A tryptophan on an exposed β-strand, flanked by helices, is the landmark of this site on a phospholipase B-like protein from Strongyloidea. The sequence shown may be a single domain of that protein. All structures and binding effects here are computed rather than measured, and may be mistaken.

Target: MLATWLASVLLITGLVSTTSEGKDERYTYSQMCIVERKLTVLHGFDCREQVAVAKWRNSVNASGWTFLEVETQSKYEPELQAYAAGVLSREVLHYHIQNTAEDYCKNFTQYCKRMNEFVGQNQDYIKEKLASTPRDDTYWSAVNRTYHQLTGLIDGYENRSITPGITYEMHPIL

Starting minibinder: GKKLTLIIMEGPFQDKKTGKTIIILIIILILEDDNGNREYVIQIFIKYDGKFYFFFFYFKIKKN

Folding the sequences together gives this model.
């Protein structure tokens, strides 16, 4: 069964390379914007200084997959981009829950906690592999190099405060 | 700088044979520079029967 999942990953990679320019009515959109030097989440497209945009779709009828895509603007600092992506991933899910009036769940934080738990378990696994793997291993060296960018993503997902206009500092591995 | 694209796909599924829940989370991070060169980080997390499985893929695609 694991070989089947690897084939699925390769197919998903091919599908991800295509980006739609037009707005699909089945997607919910949110943006991270700078407004008067403050990071602000907007759910429309009235954004002059857009750091990132997210689109979200729950494909319950077709596949059971929840799909979220966040795209950032390269002109901003990498840490700010990662932070914006993290915030939008959480804020989009929160917005969806609030839009479903029949959702009895006040458990927005429970959903975010489940996501954080999976990310945290992944971080622990990476730490264990990096400690046990030779430093010249090309695969795990690449993992270590990109890991620091992921801490900015985690901080944004957990909604930790930043000061606009200041370089976002990387946090140690949680 | 580099543009960041984050894709998250999550789907709880049920193993029909055992009735146990399978949780699959796919996280794709794409970094694209001004020349169109891309770095892909793909993480797959599977939780099944109290056990945790992790797959990590990293590769670069250069634009000619």
């Amino acid at each position: 069964m694991l070989a089947t999942w690897l084939a699925s990953v390769l197919l998903i990679t091919g599908l991800v390379s295509t980006t739609s320019e037009g707005k699909d009515e089945r997607y919910t959109y949110s943006q991270m914007c700078i407004v008067e030097r403050k990071l602000t989440v907007l759910h429309g497209f009235d954004c002059r200084e857009q750091v990132a945009v997210a689109k979200w779709r729950n494909s319950v009828n077709a596949s059971g997959w929840t799909f979220l895509e966040v795209e950032t603007q390269s002109k901003y600092e990498p840490e700010l981009q990662a932070y914006a992506a993290g915030v939008l991933s959480r804020e989009v899910l929160h917005y969806h829950i609030q839009n479903t009036a029949e959702d009895y769940c006040k458990n927005f934080t429970q959903y975010c906690k489940r996501m954080n738990e999976f990310v945290g378990q992944n971080q622990d696994y990476i730490k264990e592999k990096l400690a046990s793997t030779p430093r010249d291993d090309t695969y795990w060296s690449a993992v270590n190099r990109t890991y620091h960018q992921l801490t900015g993503l985690i901080d944004g997902y957990e909604n930790r405060s930043i000061t606009p206009g200041i370089t976002y500092e990387m946090h140690p591995i949680l | 700088g580099k543009k960041l694209t984050l894709i998250i796909m999550e789907g709880p599924f049920q193993d029909k044979k055992t009735g146990k829940t399978i949780i699959i989370l796919i996280i794709i991070l794409i970094l694209e520079d001004d020349n169109g060169n891309r770095e892909y980080v793909i993480q797959i997390f599977i939780k099944y029967d109290g056990k945790f499985y992790f797959f990590f893929f990293y590769f670069k695609i250069k634009k000619n």

The 64-residue binder has four strands. The first pairs backbone to backbone with the target strand bearing Trp65, while the others lie against helices. Each step mutates the parent, the best binder so far.

## Step 1: Leu25 and Phe57

When p.Leu25Ile and p.Phe57Ile are applied, contact with the target should weaken sharply. In the parent, binder Leu25 rests on target Phe118 and binder Phe57 on target Leu6. The variant has no reliable modelled placement, so its contacts cannot explain the loss. The parent stays.

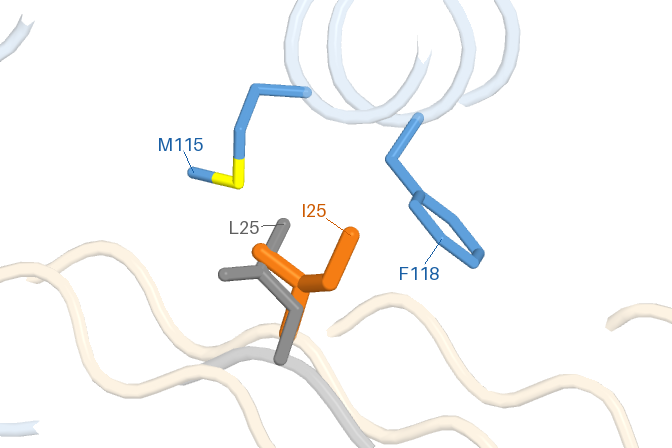
p.Leu25Ile near target Met115 and Phe118, with the variant laid onto the parent's pose (old side chain gray, new orange, target residues blue). Here and below, any dashes link polar atoms that lie close in one sampled model; the text goes by what most predictions agree on, which may be fewer bonds.

## Step 2: Pro12 and Lys51

Taken together, p.Pro12Lys and p.Lys51Phe appear to favor binding in the prediction. Binder Pro12, in the first strand, has no stable contact, whereas Lys12 forms a backbone hydrogen bond with target Gly64. Proline lacks an amide hydrogen, so replacing it plausibly extends the strand pairing. Neither residue at binder position 51 holds a contact. The binder also shifts, giving up packing on target Val9, Thr13 and Val16. Both mutations carry forward.

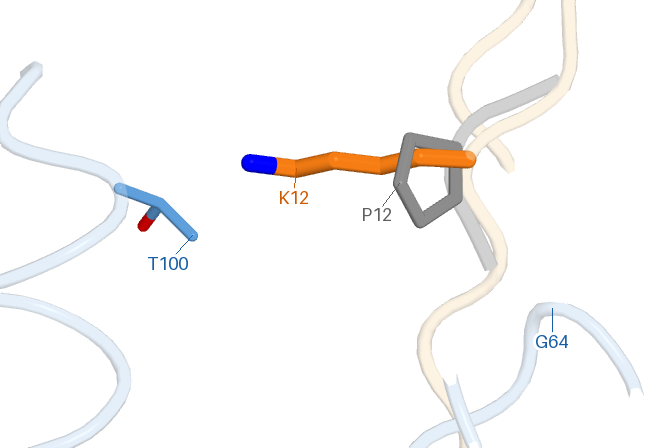
p.Pro12Lys near target Gly64 and Thr100, with the old binder laid onto the new pose.

## Step 3: Gly1 and Phe52

When you put p.Gly1Leu and p.Phe52Trp into the binder, predicted affinity falls. Binder position 1 only grazes target Ser74 either way. Binder Phe52, in the fourth strand, now sits among target Tyr104, Tyr111 and Met115, but Trp52 trades these for Thr100. The fused rings may be too bulky for that hydrophobic niche. The parent stays.

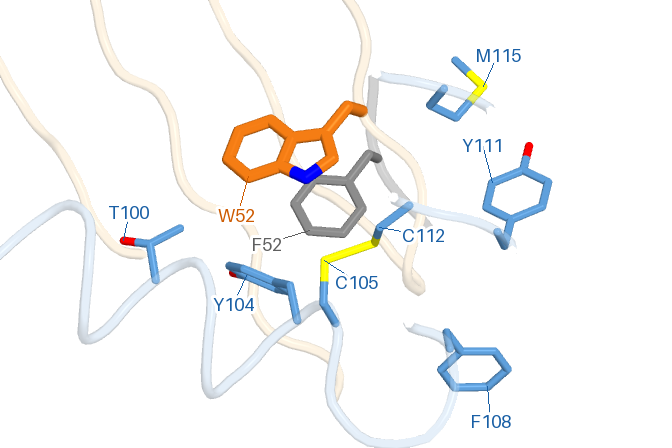
p.Phe52Trp amid target Thr100, Tyr104, Tyr111 and Met115.

## Step 4: Leu6 and Phe45

The pair p.Leu6Asn and p.Phe45Ile likely disfavors complex formation, by computation. Binder Asn6 keeps the backbone bond to target Val70 but brings a polar amide into largely nonpolar surroundings. In the third strand, binder Ile45 loses the packing of Phe45 on target Leu174. The binder shifts, and contacts with target Trp5 and Val9 lapse. Either mutation could be responsible, and neither is kept.

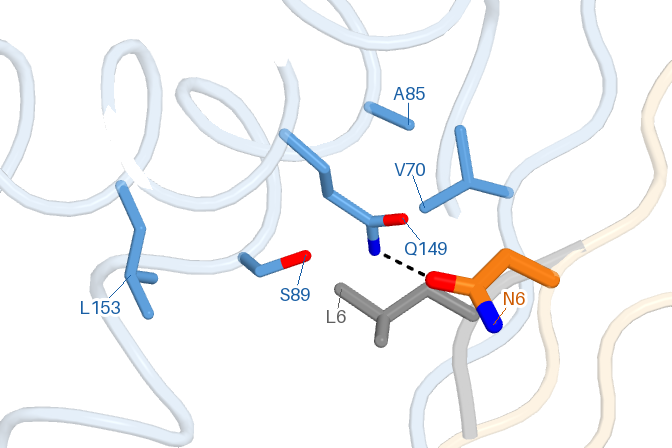
p.Leu6Asn near target Val70, Ala85 and Leu153.

## Step 5: Ile24 and Phe51

With p.Ile24Pro and p.Phe51Ile, predicted affinity will probably stay put. Binder Ile24, in the second strand, touches target Trp5 and Trp65, and Pro24 retains only Trp65. Binder Ile51 merely brushes target Tyr104. New contacts from binder Ile23 and Lys47 to target Thr100 may compensate. The parent stays.

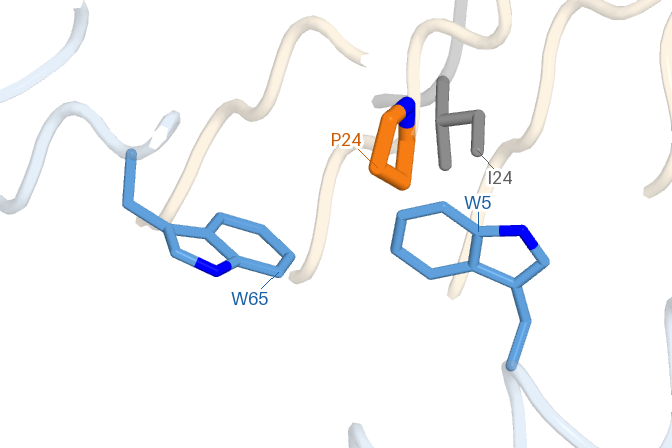
p.Ile24Pro beside target Trp5 and Trp65.

## Step 6: Ile8 and Phe51

Once p.Ile8Ser and p.Phe51Val are applied, modelled binding should weaken. Binder Ile8 pairs with the backbone of target Leu68 and packs against Leu68 and Leu93. Ser8 keeps the Leu68 contacts and gains a hydrogen bond to target His96, but loses Leu93 as the binder shifts. Binder Val51 holds no contact, so the likelier cause is a small hydroxyl failing to replace hydrophobic bulk at position 8. The parent stays.

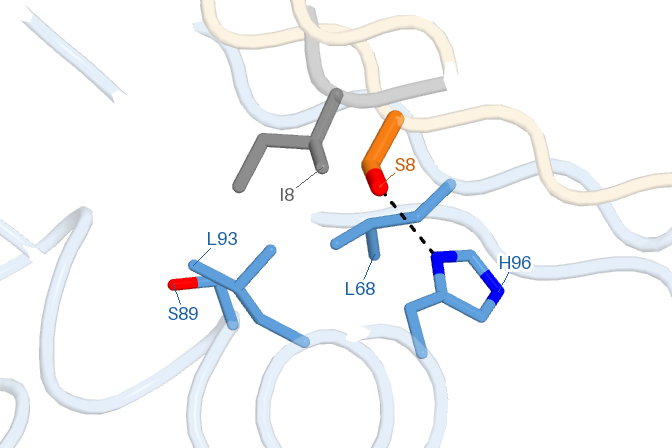
p.Ile8Ser near target Leu68, Leu93 and His96.

## Step 7: Lys2 and Glu39

As a pair, p.Lys2Arg and p.Glu39Tyr appear to disfavor binding in the model. Binder Glu39, in the third strand, forms a salt bridge with target Arg145, which Tyr39 exchanges for packing on target Ala142. Binder Arg2 keeps its backbone bond to target Gln81 but presses against Arg145, where Lys2 is only nearby. Removing a countercharge while crowding a like charge is a plausible penalty. Neither mutation is kept.

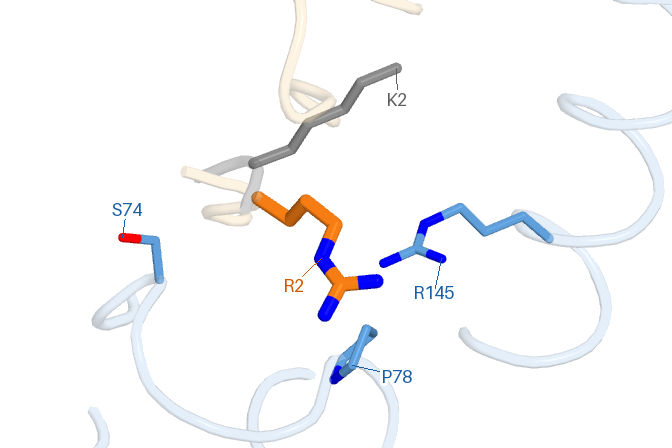
p.Lys2Arg near target Ser74, Pro78 and Arg145.

## Step 8: Gly11 and Phe59

Put p.Gly11Ser and p.Phe59Leu into the binder, and computed affinity falls. Binder Ser11 bonds to the backbone of target Gly64 and packs on Trp65, both of which Gly11 only skims. However, binder Lys12 loses its Gly64 bond, and binder Phe13 leaves Gly64 and Trp65. Binder position 59 holds no contact either way, suggesting that the added side chain at 11 dislodges its neighbors. The parent stays.

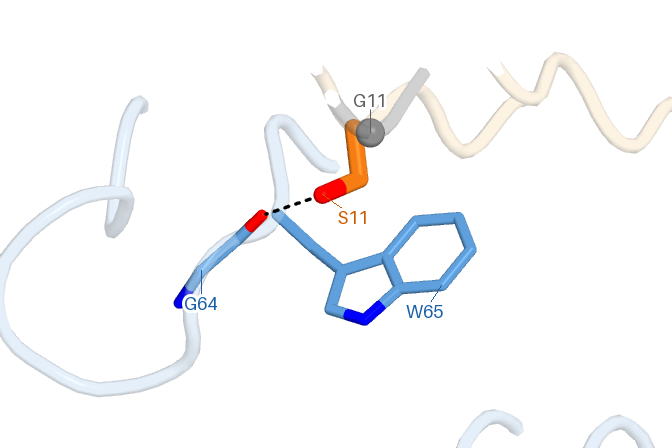
p.Gly11Ser beside target Gly64 and Trp65.

## Step 9: Ile7 and Ile42

The mutations p.Ile7Glu and p.Ile42Met are predicted to disfavor complex formation. Binder Ile7 lies across target Phe67 and Glu69. Glu7 abandons this packing and sets its negative charge near Glu69, probably causing repulsion. Binder Met42 gains a contact with target Val9, but other packing on target Trp5 and Trp65 is lost. The parent stays.

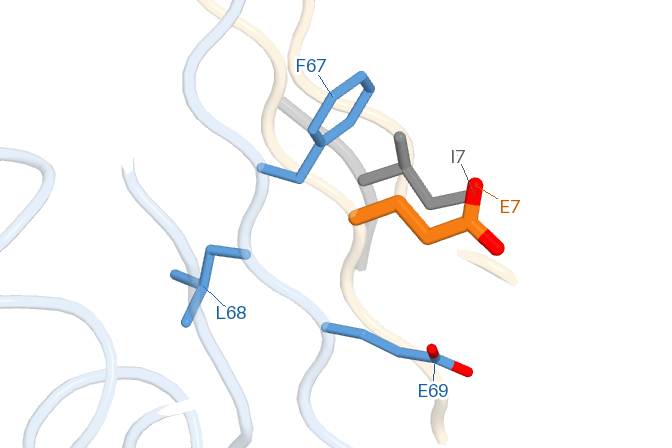
p.Ile7Glu facing target Phe67 and Glu69.

## Step 10: Met9 and Phe54

After p.Met9Ser and p.Phe54Leu, affinity is expected to stay put. Binder Met9 covers target Ile12, Trp65 and Phe67. Ser9 retains only Trp65 but bonds to the backbone of target Thr66, perhaps an even exchange. Binder Leu54 gives up just a glancing touch on target Phe118. The parent stays.

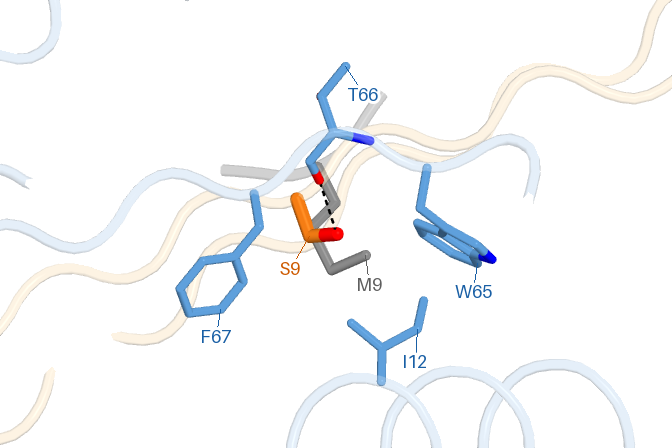
p.Met9Ser near target Ile12, Trp65, Thr66 and Phe67.

## Step 11: Glu10 and Leu29

When p.Glu10Ser and p.Leu29Gln are applied, predicted contact with the target should strengthen. Binder Ser10 preserves the bonds of Glu10 to the target Thr66 backbone and to His96, and now also packs against His96. In the second strand, binder Leu29 scarcely reaches target Thr146, whereas Gln29 hydrogen-bonds to Thr146 and Gln149. An amide seems suited to this polar patch, though either mutation may supply the gain. Both carry forward.

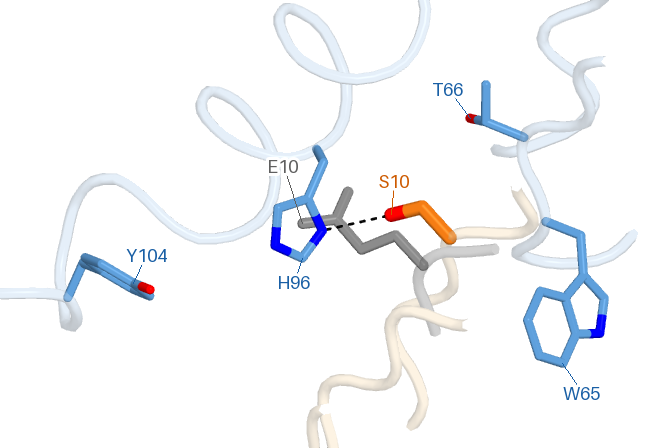
p.Glu10Ser near target Thr66 and His96.

## Step 12: Val41 and Lys47

Taken together, p.Val41Thr and p.Lys47His appear to favor binding, as modelled. Binder position 41, in the third strand, stays marginal beside target Thr146. Binder Lys47 forms a salt bridge with target Asp103. His47 instead nestles against target Thr100, Tyr104 and Tyr111, hydrogen-bonding to Tyr111 and the Leu174 backbone. A ring that both packs and bonds may be worth more here than a charge pair. Binder Ile23 and Asp49 also engage Tyr104, which binder Phe52 releases. Both mutations carry forward.

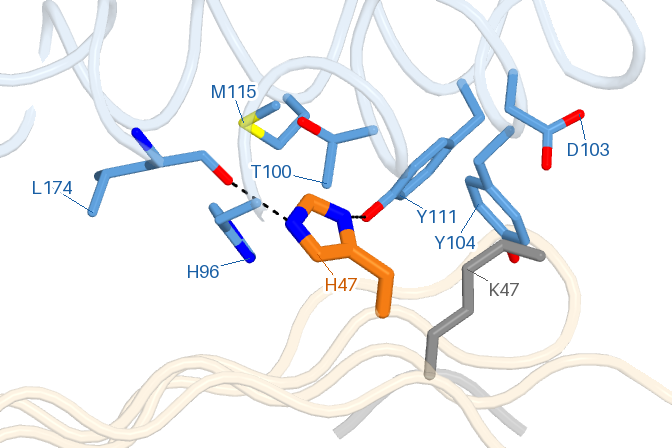
p.Lys47His among target Thr100, Asp103, Tyr104, Tyr111 and Leu174.

## Step 13: Phe45 and Phe59

When you put p.Phe45Tyr and p.Phe59Tyr into the binder, predicted affinity holds. Binder Tyr45 rests on target Leu174 as Phe45 does, and binder position 59 still has no stable partner. Neither added hydroxyl finds a hydrogen bond on the target. The parent stays.

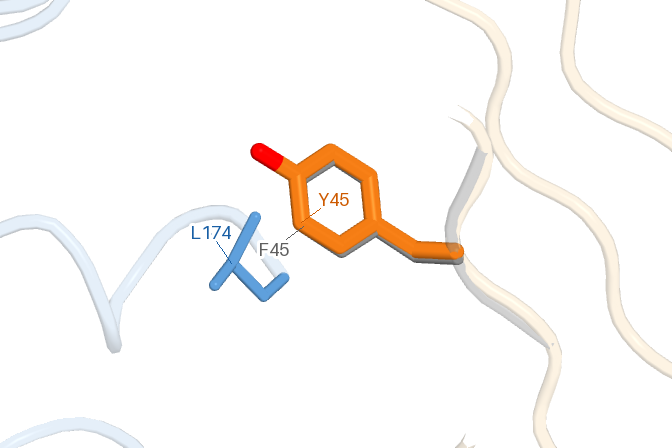
p.Phe45Tyr against target Leu174.

## Step 14: Asp49 and Phe52

The pair p.Asp49Tyr and p.Phe52Tyr likely leaves modelled complex formation unaffected. Binder loop residue 49 bonds to target Tyr104 through its backbone, which tyrosine can do equally well. Binder Tyr52 keeps target Tyr111 and Met115 and swaps Phe118 for Leu174, so a single ring still seems to fit. The parent stays.

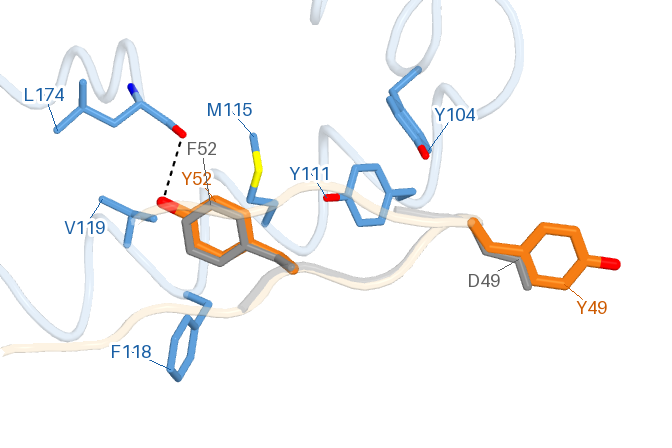
p.Phe52Tyr and p.Asp49Tyr near target Tyr104, Tyr111, Met115, Phe118 and Leu174.

## Step 15: Ile7 and Leu25

With p.Ile7Val and p.Leu25Phe, computed affinity will probably stay put. Binder Val7 keeps the packing on target Phe67 and also touches Glu69, without the like charge of Glu7. Binder Leu25 now rests on target His96, and Phe25 adds Leu93 to no evident benefit. The parent stays.

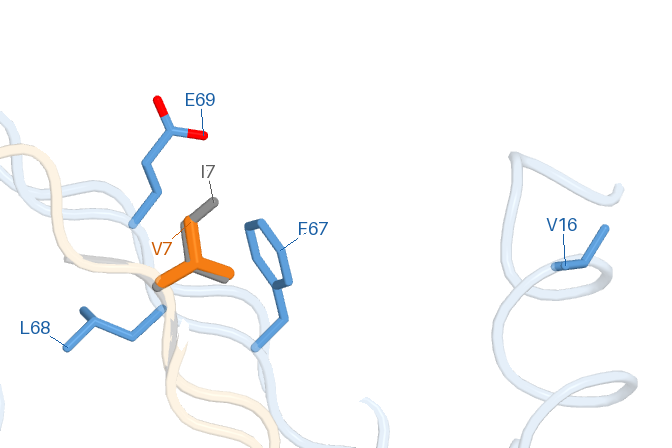
p.Ile7Val beside target Phe67 and Glu69.

## Step 16: Glu39 and Phe56

When p.Glu39Asp and p.Phe56Glu are applied, predicted binding should persist about unchanged. Binder Asp39 maintains the salt bridge to target Arg145. Binder Glu56 forfeits the packing of Phe56 on target Tyr139 and Val143 and only grazes Tyr147. The contacts do not clearly explain why this is tolerated. The parent stays.

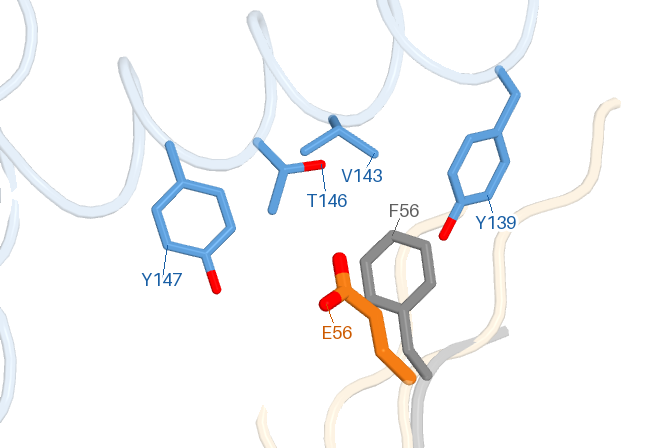
p.Phe56Glu near target Tyr139, Val143 and Tyr147.

## Step 17: Ile27 and Asp49

Together, p.Ile27Leu and p.Asp49Asn appear binding-neutral in the prediction. Binder Ile27 has no stable contact, and Leu27 just brushes target Leu150. Binder Asn49 retains the backbone bond to target Tyr104, again suggesting that this side chain matters little. The parent stays.

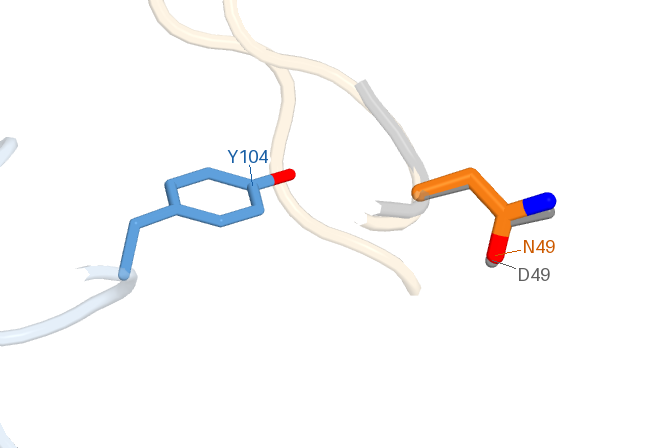
p.Asp49Asn beside target Tyr104.

## The resulting binder

The best design arises in step 12 and carries p.Glu10Ser, p.Pro12Lys, p.Leu29Gln, p.Val41Thr, p.Lys47His and p.Lys51Phe. It is predicted to bind far better than the start, with a confidently modelled interface.

Final sequence: GKKLTLIIMSGKFQDKKTGKTIIILIIIQILEDDNGNREYTIQIFIHYDGFFYFFFFYFKIKKN

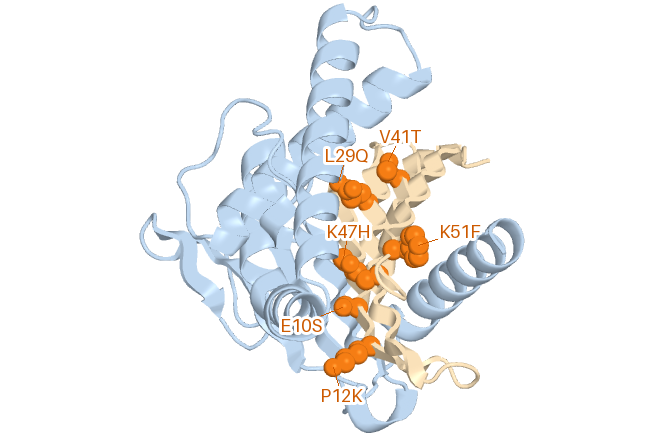
The final complex, with the target pale blue, the binder pale orange and side chains that differ from the start as orange spheres.

## What the predictions favor

The foundation is backbone pairing of binder residues 4, 6, 8 and 10 with target Thr72, Val70, Leu68 and Thr66. Along this binder strand, the predictions favor hydrophobic side chains at 6 and 8, isoleucine or valine at 7, serine at 10 and glycine at 11. At 12 they prefer lysine to proline, and in the final complex it forms a salt bridge with target Asp103.

Against the target helices, they favor binder His47 between Tyr104 and Tyr111, a single aromatic ring at binder positions 45 and 52, glutamine at 29 facing Thr146 and Gln149, and an acid at 39 opposite Arg145. Binder positions 9, 24, 49 and 56 appear more forgiving.

Changes to avoid in the binder are an acid at 7, polar residues at 6 or 8, serine at 11, tryptophan at 52, arginine at 2 with loss of the acid at 39, and above all isoleucine at both 25 and 57. Since the mutations all come in pairs, each single-position preference remains an inference.